Minibinder variants against a DNA alkylation repair protein

The target was a DNA alkylation repair protein, with the sequence: MLAELENIPAKIMKTIPAIASEWLRLLYQMPEPKRTEIMDVLSTHRSDSVRCWAAYIVGLDQLTLDQKLQRIRFFAADEHFGVREIGWMAVRESVAKEIKESIRILSDWARDDNANIRRFAIEVTRPQGVWAKHIAALKENPEMALPLLEIVKSDPSKYVQDSVGNWLNDAGKSQPEWVLQVCRTWEEESRTKETMRILKRAQRSLTNK

The starting binder had the sequence: SKEEEDEQGLQFLLLSRDFEATANEFIRFALEKGYITEKEAEALAKAAKEDPPEFMELFRDNPNAQEALFEFLQ

Here is the predicted structure of the unmutated complex.
């Protein structure tokens, strides 16, 4: 089985959720110690495609939000950009369904030393996202995420700054006056290059008219 | 569904064994077919090499590039 797993990525061009769904079915036919062992192999596999399957197995599993976020955090820290992107896609529906609790949990992630973890927390909560189902609650009431965004309003990482700017840009498409107010406030409270870069990015669709 | 097809296309690019090479092949296709301008192609190519998250954002912000991807994957 383990040797066979090393050959799977080269032969499969199917959707990640479909493959992960089949893996999830197989895993539940196994006793818990074996299930954990196989998940460890998939999660640490040399192939980024296989690690993406593991991320979606977590996302599709019947787990609480807290359990899903705890397990997906491993993939949020992946060295490969693609795995990190698939990771937030895998849990986005669960995050959206419990958005207030998600913001509470992810605010701790936004304080992490690892920029990949901080960026994940911002990216997964974007009101629109990149080719993702919109989060209606955040389009209507983006201020509920302000405590999360405040943590990273002057983040030292370009990777995080871009996500924060993109977050506010998304919100500006439905709540432009709120975004302008946030930008004015942050400019007064945080006069750093990092914050200025975020604010310029946040307003790129508003100021180009 | 349309949403699933769009997600599958994006997942294909993310899972490419060589993201930059695949992105450049796509950019060349999109430029030759007239979906994007030379300036757009230069921005996408630079991002694919230096800043993959920016490539995804530029791609998201360009409906013509999205149309091109659908055809490219046919």
């Amino acid at each position: 089985m383990l040797a066979e797993l090393e050959n799977i990525p080269a032969k499969i061009m199917k959707t990640i959720p479909a493959i992960a769904s089949e893996w999830l079915r197989l895993l539940y036919q196994m006793p818990e110690p074996k299930r954990t062992e196989i998940m460890d192999v998939l999660s640490t596999h040399r192939s980024d495609s296989v690690r993406c399957w593991a991320a979606y197995i977590v996302g599709l599993d019947q787990l609480t939000l807290d359990q899903k976020l705890q397990r997906i955090r491993f993939f949020a820290a992946d060295e490969h950009f693609g795995v990190r992107e698939i990771g937030w896609m895998a849990v986005r529906e669960s995050v959206a369904k419990e958005i207030k609790e998600s913001i509470r949990i992810l605010s701790d992630w936004a304080r992490d030393d690892n920029a990949n973890i901080r960026r994940f927390a911002i990216e997964v909560t974007r009101p629109q996202g990149v080719w993702a189902k919109h989060i209606a609650a955040l389009k209507e009431n983006p201020e509920m995420a302000l405590p999360l965004l405040e943590i990273v309003k002057s983040d030292p990482s370009k990777y995080v700054q871009d996500s924060v700017g993109n977050w506010l840009n998304d919100a500006g498409k439905s709540q432009p006056e709120w975004v302008l107010q946030v930008c004015r406030t942050w400019e007064e409270e945080s006069r750093t290059k990092e914050t200025m870069r975020i604010l310029k990015r946040a307003q790129r669709s508003l100021t180009n008219k | 569904s349309k949403e699933e097809e769009d997600e599958q296309g994006l997942q294909f690019l993310l899972l490419s064994r060589d993201f930059e090479a695949t992105a450049n092949e796509f950019i060349r296709f999109a430029l030759e077919k007239g979906y994007i301008t030379e300036k757009e192609a230069e921005a996408l190519a630079k991002a694919a090499k230096e800043d993959p998250p920016e490539f995804m954002e530029l791609f998201r912000d360009n409906p013509n590039a999205q149309e091109a991807l659908f055809e490219f994957l046919q």

All structures and outcomes here are computed predictions, not measurements, and real binding may differ.

The first step put tyrosine in place of the binder's Leu15 and tryptophan in place of both Asp51 and Glu54, and predicted affinity came out behind the start. Leu15, on helix 1, had rested against target Ile16, Ser49 and Cys52. Asp51, in a loop, and Glu54, on helix 4, had formed salt bridges with target Lys158 and Arg201, respectively. The variant could not be placed reliably, so its contacts were unknown, and the start remained the working design.

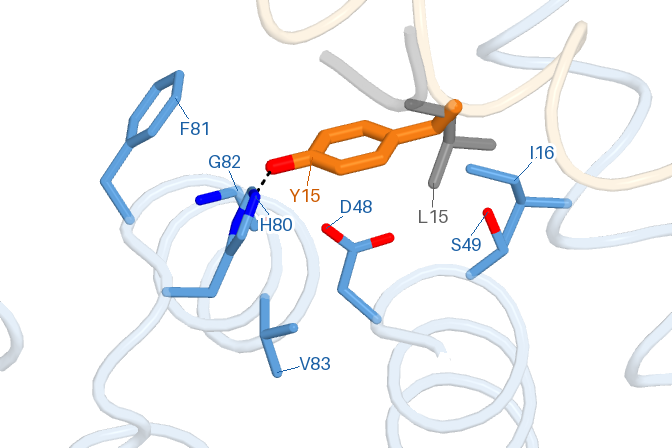
Tyrosine (orange) in place of Leu15 (gray), with target residues including Ile16, Asp48 and Ser49 in blue. Throughout, dashed lines are the polar contacts of just the one model drawn; some don't hold up in repeat predictions, and the text doesn't count them.

With glutamine in place of Leu15 and leucine in place of Asp51, modelled binding got worse. This variant also had no dependable pose and was dropped. Losing a hydrophobic side chain and a salt bridge was a plausible cause.

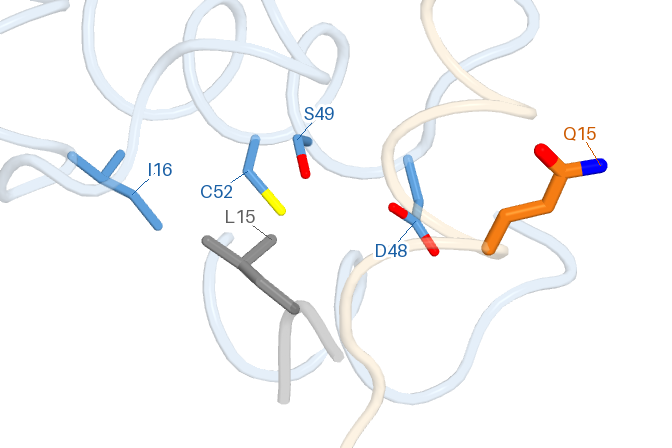
Glutamine in place of Leu15, overlaid on the earlier pose beside target Ile16, Ser49 and Cys52.

Next came arginine in place of Glu7 and methionine in place of Gln11, both on helix 1. They helped predicted binding and entered the working design. In a shifted pose, position 7 traded a hydrogen bond to target Tyr56 for packing against target Trp131. Gln11 had touched target Ile16 and Ile86, whereas Met11 lay against target Tyr56, Ile86 and Met89, a largely nonpolar patch that probably suited methionine better than an amide.

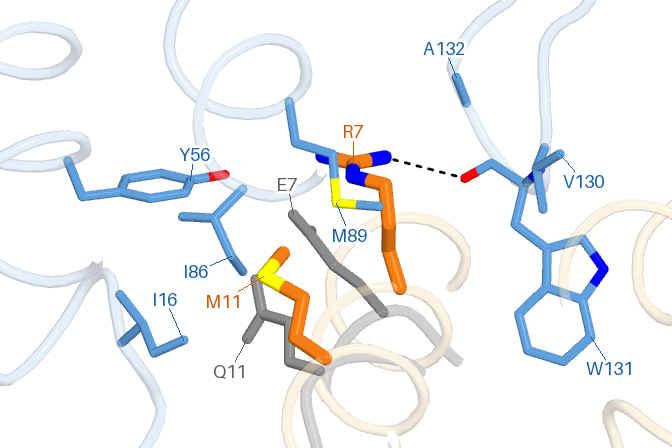
Methionine in place of Gln11 and arginine in place of Glu7, with target Tyr56, Ile86, Met89 and Trp131.

Incorporating lysine in place of Asp6, leucine in place of Phe59 and lysine in place of Arg60 boosted expected affinity, and all three were kept. The pose shifted again. Position 6 stayed against target Trp131, while Leu59, on helix 4, only grazed that ring. Lys60 retained arginine's salt bridge to target Asp170 and hydrogen bond to target Gln128. These contacts did not readily explain the gain.

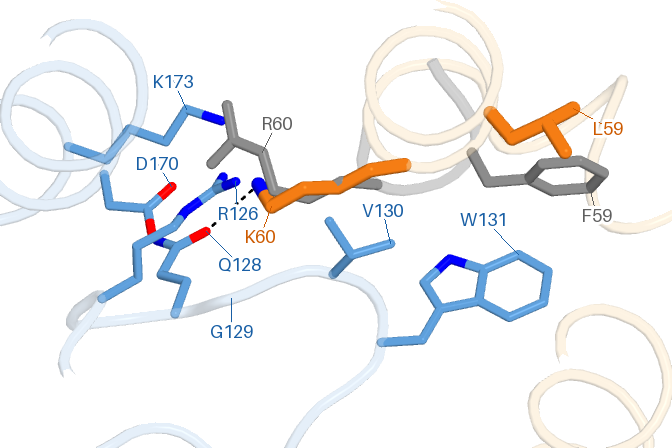
Lysine in place of Arg60 and leucine in place of Phe59, with target Gln128, Trp131 and Asp170.

Substituting aspartate in place of Glu57 and phenylalanine in place of Gln66 greatly reduced predicted affinity, and the pair was discarded. Glu57, on helix 4, had bridged target Arg126 and Arg204. Aspartate, one carbon shorter, kept only the first bridge, suggesting that reach mattered. On helix 5, Phe66 lost most of glutamine's contact with target Trp131.

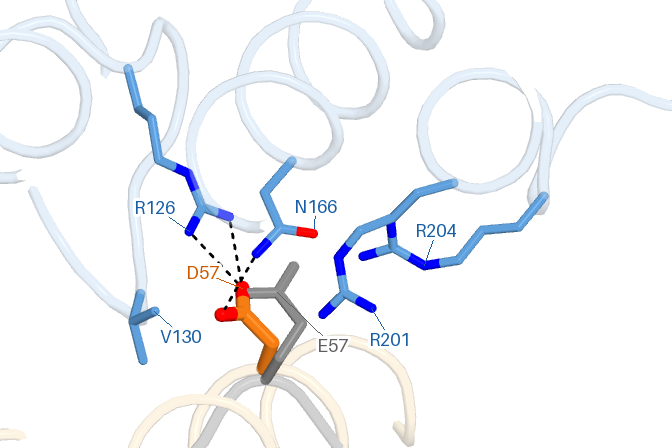
Aspartate in place of Glu57, with target Arg126, Asn166 and Arg204.

The computed affinity of a variant with tyrosine in place of Leu14 and methionine in place of Gln66 came out behind the working design, which was retained. Tyr14, on helix 1, kept leucine's contacts with target Phe81, Gly82 and Glu85, hydrogen-bonded to that glutamate and reached target Ile86 and Met89. Met66 still touched target Trp131, but binder Leu69 no longer did. The added contacts brought no net benefit.

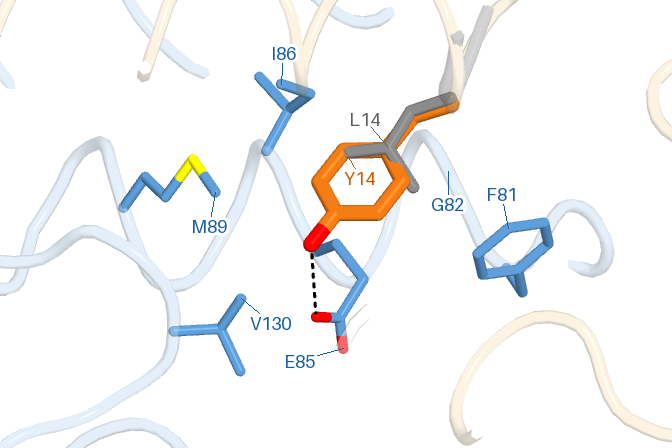
Tyrosine in place of Leu14, with target Phe81, Glu85, Ile86 and Met89.

When it came to glycine in place of Leu10, lysine in place of Ala43 and arginine in place of Lys60, predicted binding got much worse, and none was kept. Glycine all but removed position 10's contact with target Trp131 and may also have destabilized helix 1. Position 43, on helix 3, made no consistent contact either way, and Arg60 preserved the salt bridge to target Asp170.

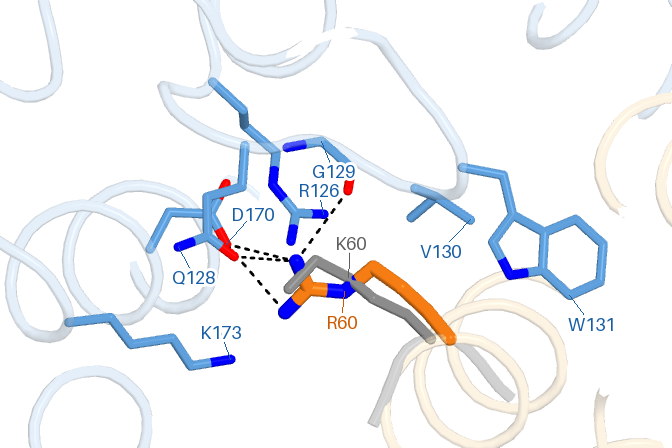
Arginine in place of Lys60, with target Gln128, Gly129 and Asp170.

Another step combined glycine in place of Leu10, phenylalanine in place of Met11 and threonine in place of Leu15. It hurt modelled binding and was set aside. Gly10 again hardly reached target Trp131, and Thr15 touched target Ile16 instead of Asp48 and Cys52. Phe11 gained target Pro17 and Met89 while losing Ile16, and any benefit from its ring was apparently outweighed.

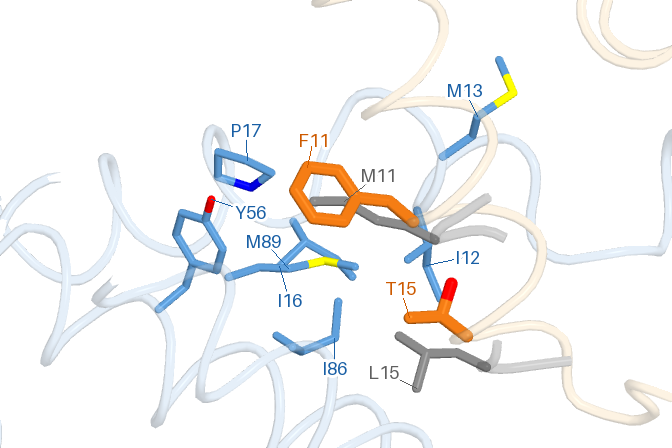
Phenylalanine in place of Met11 and threonine in place of Leu15, with target Ile16, Pro17, Tyr56 and Met89.

Incorporating valine in place of Phe12, arginine in place of Lys60 and phenylalanine in place of Leu73 greatly boosted predicted affinity, giving a new working design. On helix 1, position 12 moved from target Ala10 to Met13. Arg60 kept the bridge to target Asp170 and lay along target Arg126, Gln128 and Val130. On helix 5, Phe73 made a backbone hydrogen bond to target Lys14, where leucine had made no lasting contact. No single mutation could be credited.

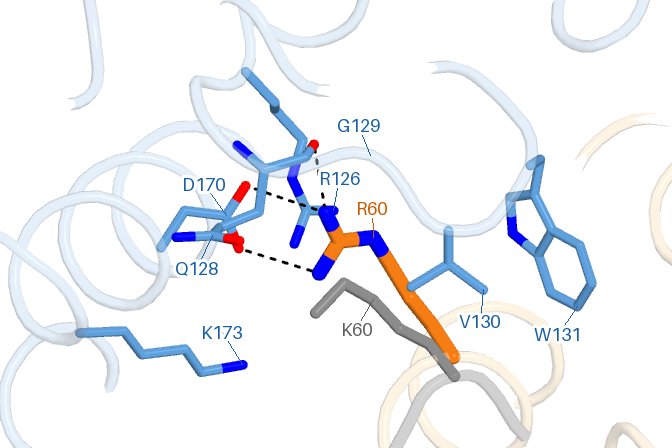
Arginine in place of Lys60, with target Arg126, Gln128, Val130 and Asp170.

Substituting asparagine in place of Leu15, glutamate in place of Pro53 and lysine in place of Arg60 sharply reduced expected affinity, so the working design stood. Asn15 hydrogen-bonded to target Ser49 but gave up packing against target Asp48, Cys52 and Ile86. Glu53, on helix 4, paired with target Arg119 yet sat near target Glu123 and Asp162, which may have repelled it. Lys60 lost the packing against target Arg126.

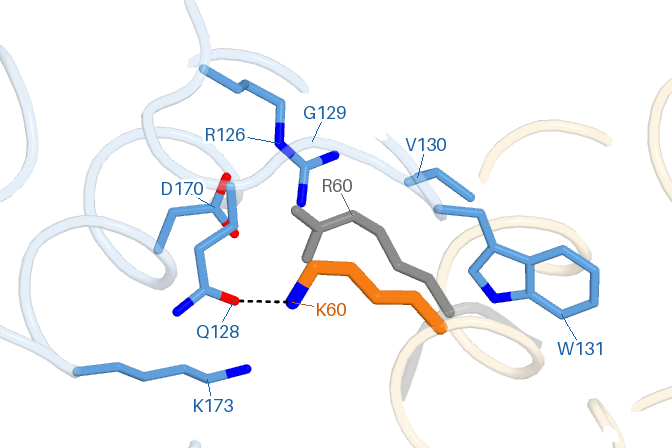
Lysine in place of Arg60, with target Arg126, Gln128 and Asp170.

A variant with tyrosine in place of Arg7, phenylalanine in place of Pro53 and tryptophan in place of Leu59 came out far behind in predicted affinity and was dropped. Arg7 had hydrogen-bonded to the backbone of target Trp131, Leu59 had leaned on the same residue, and Pro53 had fitted against target Phe81 and Tyr159. The aromatic rings may have crowded these sites, but no trustworthy pose was available to show it.

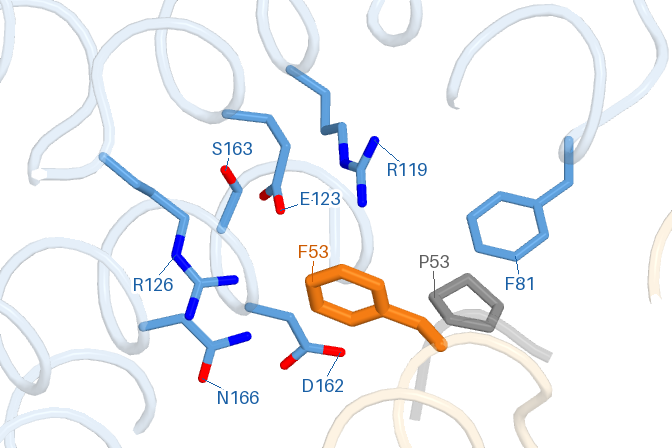
Phenylalanine in place of Pro53, with target Phe81, Arg119, Glu123 and Asp162.

With alanine in place of Leu10 and phenylalanine in place of Val12, computed binding got much worse, and neither was kept. The pose shifted, and Phe12 took over the patch of target Ile16, Tyr56 and Ile86 that binder Met11 had occupied. Binder positions 6, 7 and 10 all lost their hold on target Trp131, which probably cost more than the new packing returned.

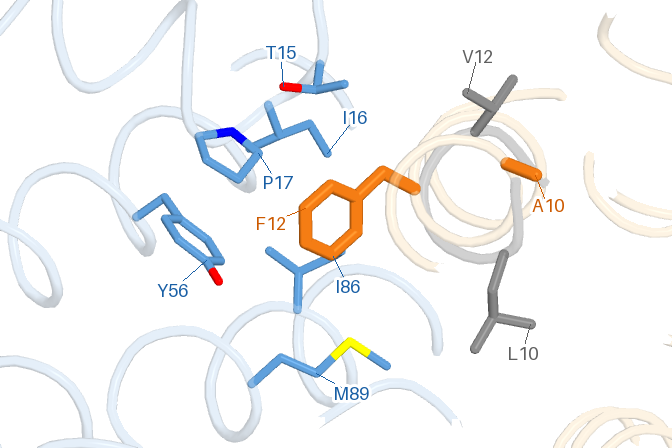
Phenylalanine in place of Val12 and alanine in place of Leu10, with the old binder overlaid on the new pose near target Ile16, Tyr56 and Ile86.

Next came threonine in place of Glu5 and lysine in place of Leu10, both on helix 1. They hurt predicted binding badly and were discarded. Thr5 only brushed target Lys133, and Lys10 found no stable partner. As the pose shifted, binder Lys6 and Arg7 also left target Trp131, suggesting that a charged side chain could not do leucine's job there.

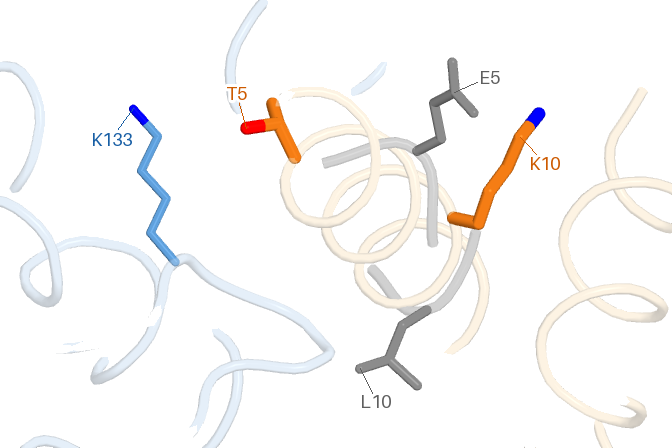
Lysine in place of Leu10 and threonine in place of Glu5, with the old binder overlaid on the new pose near target Lys133.

Incorporating alanine in place of Leu10 and leucine in place of Phe73 greatly reduced modelled affinity, leaving the working design unchanged. Ala10 still touched target Trp131, though it offered less surface. Position 73 lost its hydrogen bond to target Lys14, and binder Leu15 slipped off target Ser49 and Ile86.

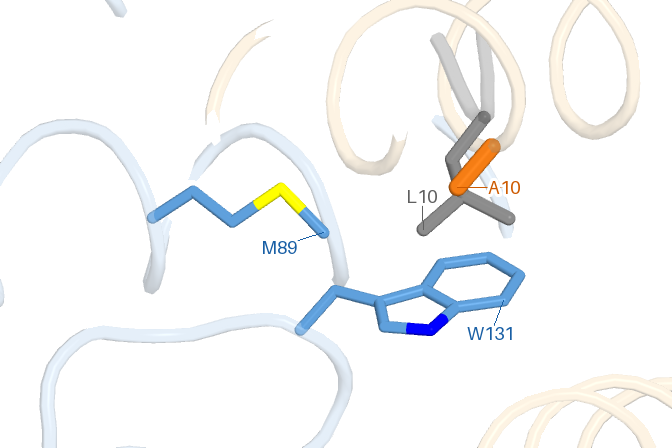
Alanine in place of Leu10, with target Met89 and Trp131.

Substituting glycine in place of Leu10, lysine in place of Leu14 and serine in place of the loop residue Arg17 steeply reduced predicted affinity, and none was carried forward. The binder adopted a different pose, with Lys14 pairing with target Asp48 and Ser49 instead of filling leucine's site at target Phe81. Gly10 lost target Trp131, and position 17 remained without a regular partner. Removing both leucines probably unseated helix 1.

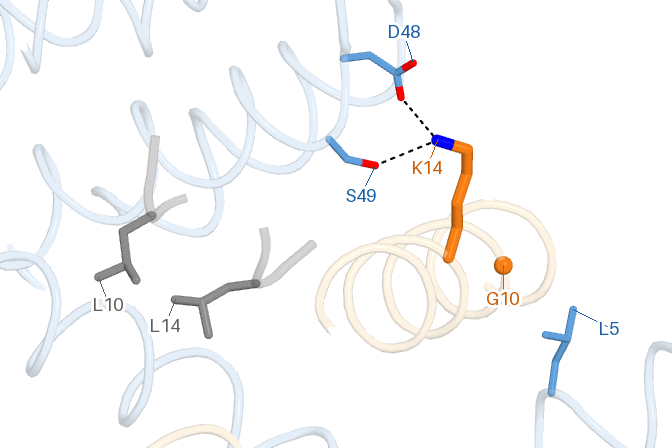
Lysine in place of Leu14 and glycine in place of Leu10, with the old binder overlaid on the new pose near target Asp48 and Ser49.

A variant with glutamine in place of Met11 and tyrosine in place of both Leu14 and Leu15 came out far behind in expected affinity and was dropped. Gln11 merely skimmed methionine's nonpolar patch. Tyr14 again hydrogen-bonded to target Glu85, and Tyr15 left target Cys52 and Ile86 for Met13, Ile16 and Trp53. Binder Pro53 lost target Tyr159 and binder Met56 lost target Phe81, perhaps because the larger rings disturbed neighboring packing.

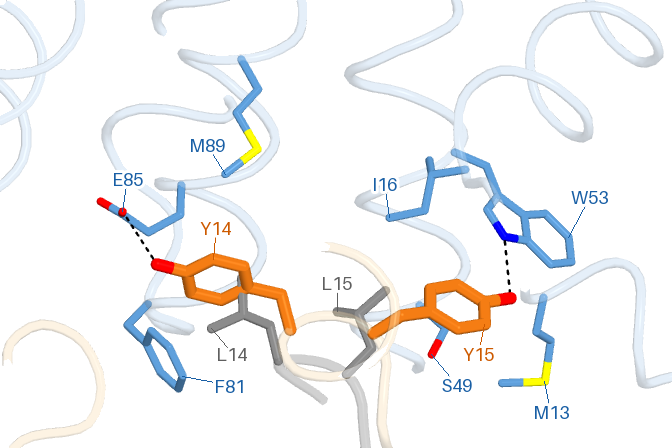
Tyrosine in place of Leu14 and Leu15, with target Met13, Trp53, Phe81 and Glu85.

The best design came from the ninth step and was predicted to bind far better than the start. It differed by Lys6, Arg7, Met11, Val12, Leu59 and Phe73, and had the sequence: SKEEEKRQGLMVLLLSRDFEATANEFIRFALEKGYITEKEAEALAKAAKEDPPEFMELLRDNPNAQEALFEFFQ

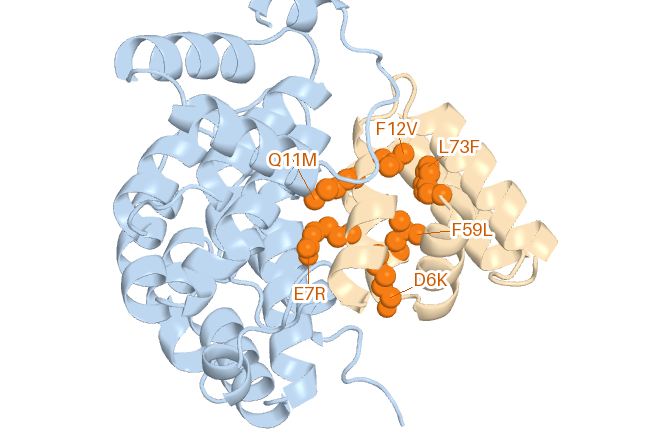
The final complex, with the target in pale blue, the binder in pale orange and side chains that differ from the start as orange spheres.

The predictions favored a binder whose helix 1 presented medium-sized nonpolar side chains: Leu10 against target Trp131, Met11 against target Tyr56 and Ile86, Val12 against target Met13, Leu14 against target Phe81, and Leu15 against target Ser49 and Cys52. Binder Arg7 and Phe73 added hydrogen bonds. Around helix 4, they favored a compact Pro53 against target Phe81 and Tyr159, along with complementary charges: Asp51 for target Lys158, Glu54 for target Arg201, the long Glu57 for target Arg126 and Arg204, and Arg60 for target Asp170.

They disfavored variants with small or charged residues at binder position 10, polar or bulky ones at 14 and 15, acidic or aromatic ones at 53, or a shorter acid at 57. Every step combined mutations, so these preferences were inferences, best supported at Leu10 and Leu15, where each of several replacements accompanied weaker predicted binding.